# Pairing a nanobody with a strand of a FecR domain

An exposed β-strand poses a double problem: its backbone needs precisely aligned hydrogen-bond partners, while the side chains around it need a complementary surface. On this FecR protein domain-containing protein from unclassified Acidobacteriota, that surface mixed hydrophobic and charged residues. All structures and binding outcomes below were predicted by a model, and experiments might disagree.

Target sequence: MTSIQPATVPSAAVLSTWQSHTWDNGISLTQVSALDRVFVRTRNSLYEIIVSSPASGDVLVRGGEFFPEFTSARVAGATLGGSFLKLRSIHVGFRLELSLGQSFVLTSPVERIDVATDVSVSG

Starting nanobody: QVQLQESGGGLVQAGGSLRLSCAASGTIGKDDEFGWYRQAPGKEREFVAAISSDGDTKYADSVKGRFTISRDNAKNTVYLQMNSLKPEDTAVYYCAVSRKPGDSDVIIYYWGQGTQVTVSS

Computed backbone of the complex, before any changes:
């Protein structure tokens, strides 16, 4: 019987566990092209993210009740809700932190990430 | 929607005390939670203390027994009493309000402008 494993995440926000984590179940926005769409399913919502600037993490985000329309934000990174943040990335098992100017939004833990590259063929 | 103004920072000698205040304005719900965070130059933001709507408090281990958070709901104001200050407490201190909006998936944090605390040896 194959058990369904949850995403492997560090226990609590301790520095040594954080530094040794392999970070292989997610994406870094620095490795995604502008205009790529990233779909992030959390425990309670689905977010659609259009990457405006991969280097800075600037995006447009829509989803859940909090983002009924595309809203400018910055992907700050992946976090367990404490002090540690894996910058500019989204990882299964971690919360997504989005910066909205003078506010921050933390989602519930990410359960699935899908990257869609829309290749348009123009004649 | 929520504006926060910190005050009470300043220069103090080690072993001294300071009391920070944070006045919140704008739309404040009864279930909003208040907190204090700090950030020293070149370091990441660090949690300091939080107080729930029910009055339950939490503290970072580095400040337990020295810092006390309190809340005046009538004035929408939160306080941080800082005693036995150490040079390591030097930082910009930020007041924050956290809120669970109608979407249960998110927690939103609003931040103030910060107030500088400098503890000299």
């Amino acid at each position: 019987m194959t058990s369904i494993q949850p995403a492997t995440v560090p226990s609590a926000a301790v520095l040594s566990t954080w530094q040794s984590h392999t970070w292989d179940n997610g994406i870094s926005l620095t490795q995604v092209s502008a205009l790529d769409r990233v779909f992030v399913r959390t425990r309670n919502s689905l977010y659609e993210i259009i990457v405006s600037s991969p280097a800075s993490g600037d995006v447009l985000v829509r989803g859940g009740e909090f983002f009924p329309e595309f809203t400018s934000a910055r992907v700050a990174g992946a976090t367990l809700g404490g002090s540690f943040l894996k910058l500019r990335s989204i990882h299964v098992g971690f919360r997504l932190e989005l910066s909205l100017g003078q506010s921050f939004v933390l989602t519930s833990p990410v359960e699935r990430i899908d990257v869609a590259t829309d290749v348009s063929v123009s004649g | 929607q929520v504006q926060l103004q910190e005050s009470g920072g300043g220069l103090v000698q080690a072993g001294g005390s300071l009391r920070l205040s944070c006045a919140a304005s704008g739309t404040i719900g009864k279930d909003d939670e208040f907190g204090w965070y700090r950030q020293a130059p070149g370091k990441e933001r660090e949690f300091v203390a939080a107080i729930s709507s029910d009055g339950d408090t939490k503290y970072a281990d580095s400040v337990k027994g020295r810092f006390t958070i309190s809340r005046d709901n009538a004035k929408n104001t939160v306080y941080l009493q800082m005693n036995s200050l150490k040079p390591e407490d030097t930082a910009v201190y930020y007041c924050a309000v956290s809120r669970k909006p109608g979407d249960s998936d998110v927690i939103i944090y609003y931040w103030g402008q910060g107030t500088q605390v400098t503890v000299s040896s």

Numbering is sequential along each chain, with no antibody scheme. Mutations always refer to the binder, and each step was compared with the parent sequence, the best design so far.

Initially, the binder's CDR3 and adjoining framework paired backbone to backbone with target Q102, F104, L106 and S108, while binder R45 formed a salt bridge with target E97.

## CDR3 along the target strand

In step 1, G29Y in CDR1 with G102P/V106A/I107P in CDR3 was predicted to be very harmful, leaving no reliable pose. Neither glycine had made steady contact, but V106 had rested against target F66 and V105, and I107 had paired with target L106. Proline lacks a backbone NH and may have disrupted that pairing, although no mutation was isolated.

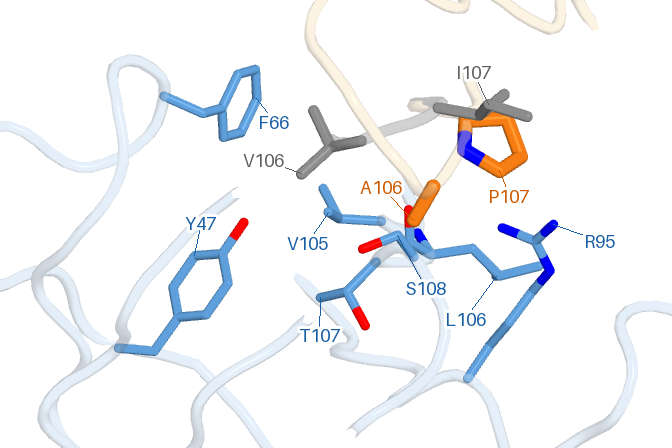
V106A and I107P near target F66, V105 and L106, with old side chains gray, new ones orange and target residues blue. In every panel, a dashed line is a polar contact in that particular model; the discussion ignores those that don't recur across predictions.

Step 2, P101Y/D103V in CDR3, was computed to be neutral and was not kept. Tyrosine preserved proline's contact with target F66, whereas valine gave up hydrogen bonds to the backbone of target E65 and F66. The R45 salt bridge also disappeared, but binder S104 reached target E65 and binder D105 reached target R95, perhaps compensating.

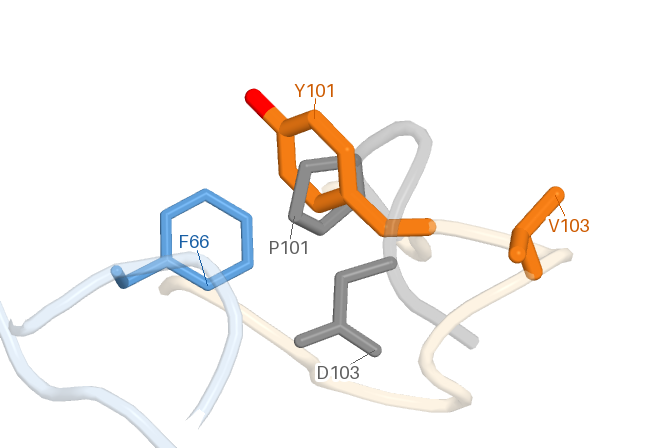
P101Y and D103V beside target F66.

P101T/D103K/D105N/I107Y, step 3, was predicted to be strongly deleterious. The model could no longer place the binder with confidence. D105 had hydrogen-bonded to target T42, N44, Y47 and S108, but contacts at the other CDR3 positions were disturbed too, so the cause remained open.

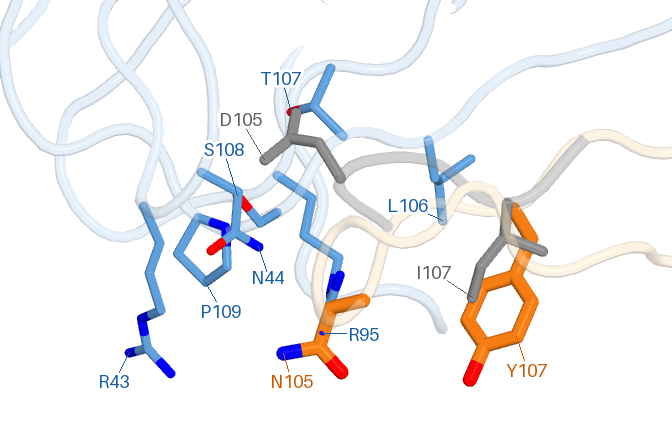
D105N and I107Y near target N44, R95, L106 and S108.

Step 4 tested I107A alone, and the modelled interface deteriorated sharply, with no dependable pose. Alanine could in principle make the same backbone bond to target L106. The β-branched isoleucine therefore probably helped to hold the strand's shape.

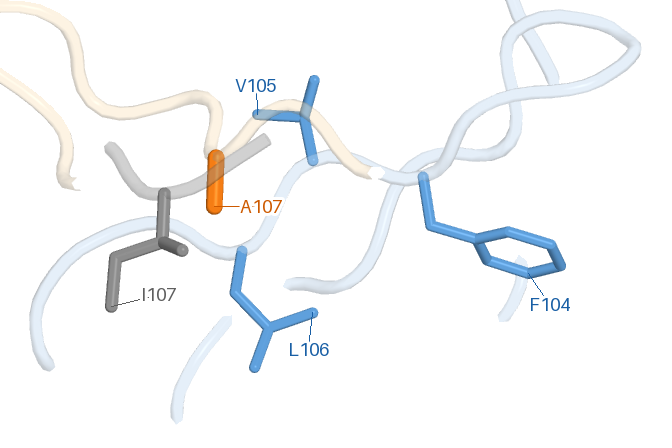
I107A beside target F104, V105 and L106.

Step 5's S104R/Y110R was computed to be highly unfavorable, and the binder's placement became uncertain. S104 had only grazed target N44, while Y110 had lain against target S103. Two long cations may have been hard to accommodate in CDR3.

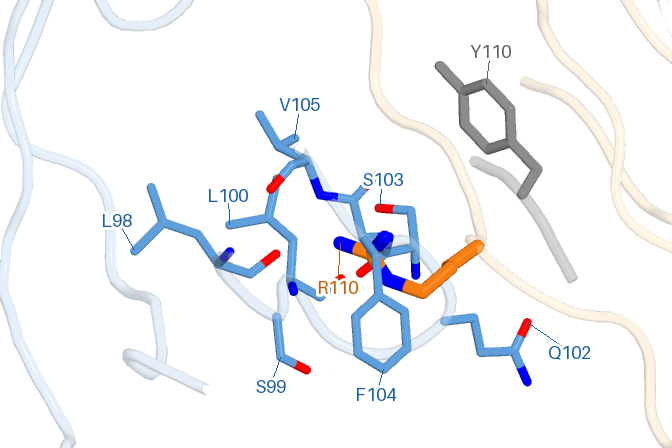
Y110R near target Q102, S103 and F104.

## CDR3 around target F66 and R95

In step 6, G102S/I108L was predicted to be helpful and became the parent sequence. S102 brushed target E65, and leucine kept isoleucine's contact with target F66 but lost target V105. Framework R45 gained hydrogen bonds to the backbone of target G82 and F84, suggesting a subtle repositioning that could not be credited to either mutation alone.

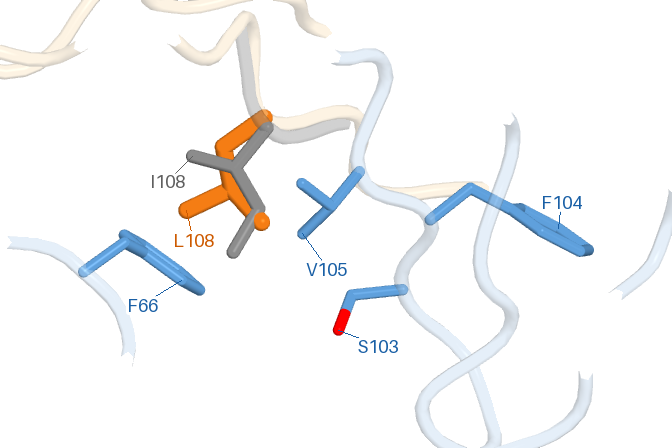
I108L beside target F66 and V105.

The modelled interface deteriorated greatly in step 7, with D103T/D105Y/L108F/Y110F, and no trustworthy pose emerged. D103 had by then only skimmed target E65, while L108 and Y110 had met target F66 and S103. Tyrosine at 105 may have been too bulky for aspartate's polar niche around target N44, Y47 and S108.

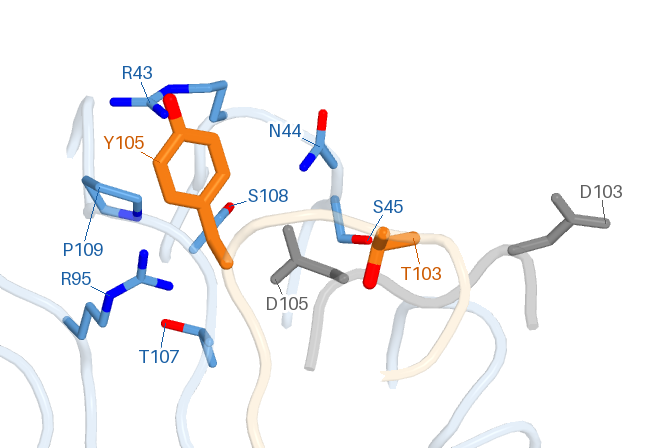
D103T and D105Y near target N44, S45 and S108.

Step 8 combined F34L in CDR1 with S102R/S104G/L108I and was predicted to be very harmful, again without a credible pose. F34 had made no steady contact, and the serines had only glanced against target E65 and F66. Since L108I restored the original partner of target F66, altered folding or loop shape from the other mutations seemed likelier.

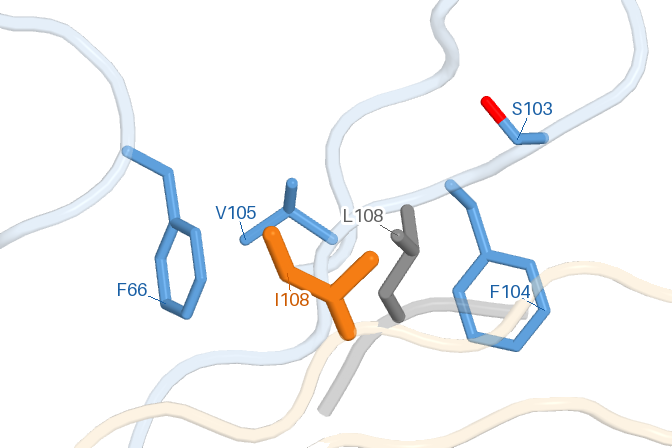
L108I beside target F66 and V105.

P101A/D105N/L108I/Y109G, step 9, was predicted to be beneficial, and all four mutations were carried forward. A101 and I108 still met target F66. N105 exchanged aspartate's hydrogen-bond network for bonds to target R95, and G109 kept its backbone pairing with target F104 despite losing tyrosine's contact with target L106.

Binder I107 also reached target R95, and framework F47 settled against target G82 and S83, while binder E44 and R45 lost contacts with that loop. D105N had also appeared in step 3, so its value apparently depended on the accompanying mutations.

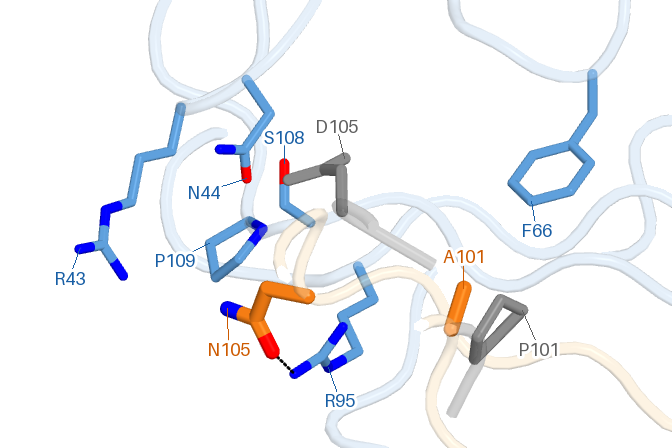
P101A and D105N near target N44, F66, R95 and S108.

Step 10, D103L/S104R/V106M/I107W, was computed to be strongly unfavorable. Neither L103 nor R104 engaged the target, so serine's light contacts vanished. M106 kept target F66 and added target T107. W107 still paired with target L106 but lost target R95, suggesting that extra bulk could not replace isoleucine's fit.

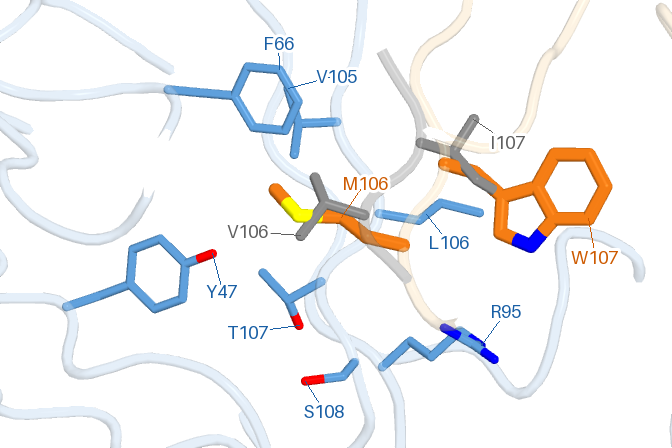
V106M and I107W near target F66, R95, L106 and T107.

Step 11 repeated I107A on this parent sequence, and it was predicted to be severely deleterious, with no convincing pose. Isoleucine had now been lying against target R95 and L106, a surface that a lone methyl group probably could not cover.

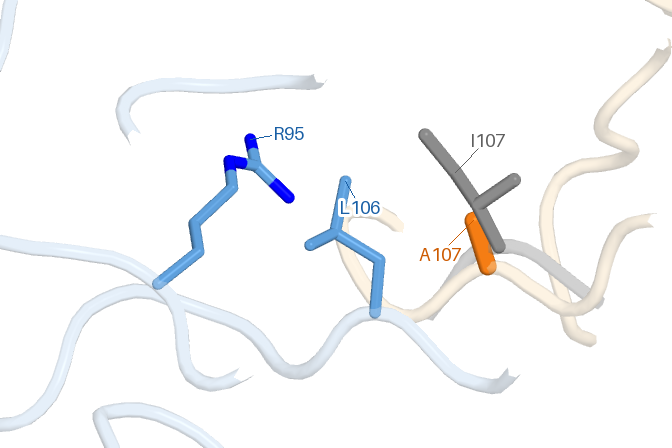
I107A beside target R95 and L106.

## The base of CDR3 and the neighboring loops

D54G in CDR2, step 12, was predicted to be harmful. Neither residue touched the target steadily, so contacts did not explain the result. Glycine may have loosened the loop.

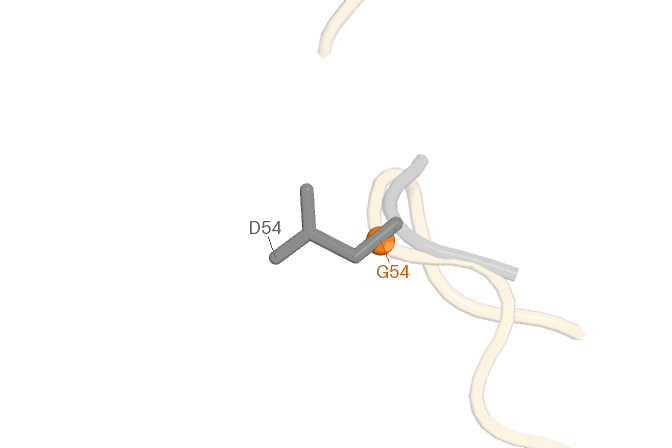
D54G, with no target residue close enough to draw.

With S98I at the base of CDR3, step 13, the modelled interface deteriorated markedly. Serine had sat against target F104, whereas isoleucine hardly reached it, and binder F47 lost target G82. The larger, branched side chain perhaps shifted the binder out of position.

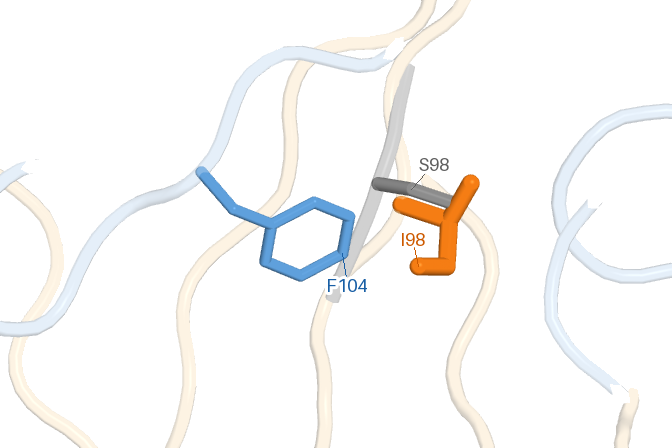
S98I beside target F104.

Step 14 joined K58S in CDR2 to S98T/V106Y/I108K and was computed to be very unfavorable, leaving the pose unresolved. K58 had grazed target G82, S98 had met target F104, and V106 and I108 had both touched target F66. Bringing bulk and charge to that aromatic ring was one plausible cause.

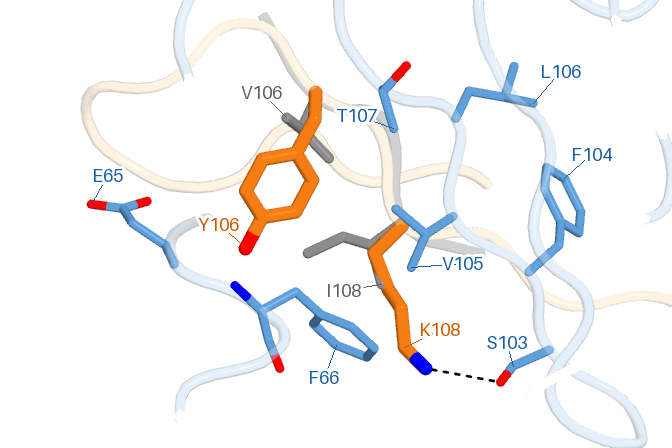
V106Y and I108K near target E65, F66 and V105.

In step 15, K30S in CDR1 improved the modelled interface and was kept. Neither lysine nor serine made steady target contact, so the effect was presumably indirect. Elsewhere, binder F47 gained target A13 and F84, and binder K58 also reached target A13.

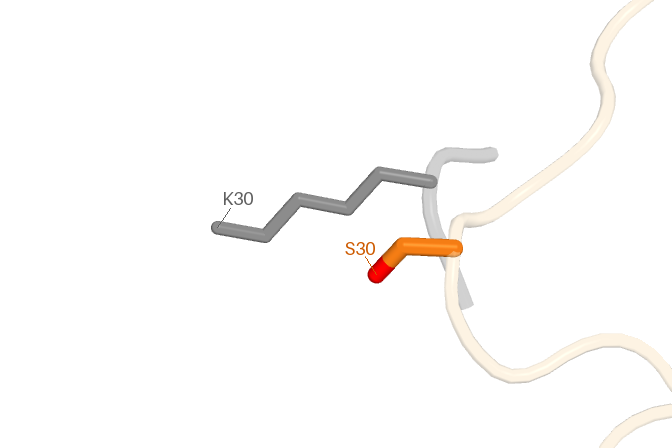
K30S, with no target residue close enough to draw.

Step 16, A101L/I108P in CDR3, was predicted to be highly deleterious and gave no reliable placement. Both original residues had touched target F66. Because position 101 had accepted tyrosine in step 2, proline's distortion of the paired strand was the likelier explanation.

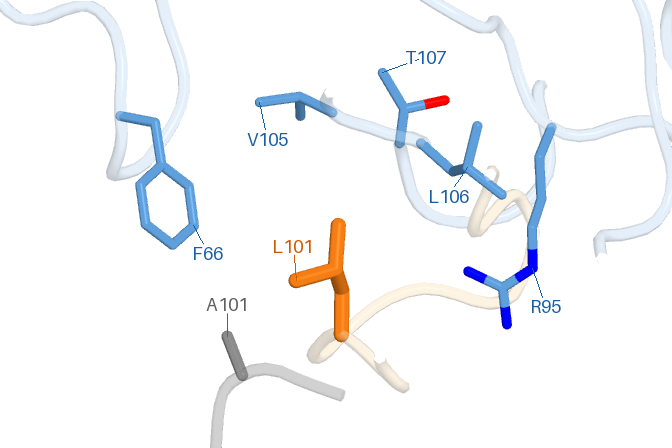
A101L and I108P near target F66 and V105.

## What this target wants

The best design came from step 15 and carried K30S/P101A/G102S/D105N/Y109G. Its predicted interface was confident and far better than the starting one.

Final nanobody: QVQLQESGGGLVQAGGSLRLSCAASGTIGSDDEFGWYRQAPGKEREFVAAISSDGDTKYADSVKGRFTISRDNAKNTVYLQMNSLKPEDTAVYYCAVSRKASDSNVIIGYWGQGTQVTVSS

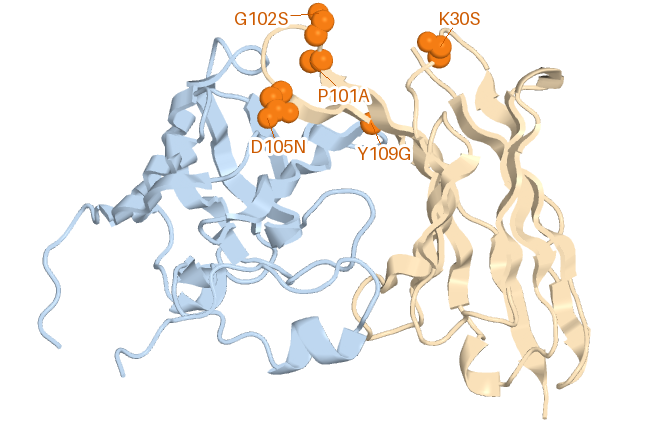
The whole final complex, with the target pale blue, the binder pale orange and side chains that differ from the start as orange spheres.

The predictions favored a CDR3 strand pairing through binder positions 107, 109 and 111 with target L106, F104 and Q102. Isoleucine at 107 and a small serine at 98 had the clearest support from single mutations. Compact hydrophobic residues, binder A101, V106 and I108, suited target F66, with leucine also accepted at 108. Polar S104 and N105 met target E65 and R95, while binder Y110 lay against target S103.

The favored pose also used the framework: binder R45 paired with target E97, and aromatic F47 covered target A13 and G82 to F84. Binder D103 remained near the like-charged target E65, a possible weakness.

The predictions argued against alanine at 107, isoleucine at 98 and glycine at 54. Less certainly, because these came with other mutations, they also disfavored proline in the paired strand, large aromatics at 105 to 108 and added positive charge in CDR3.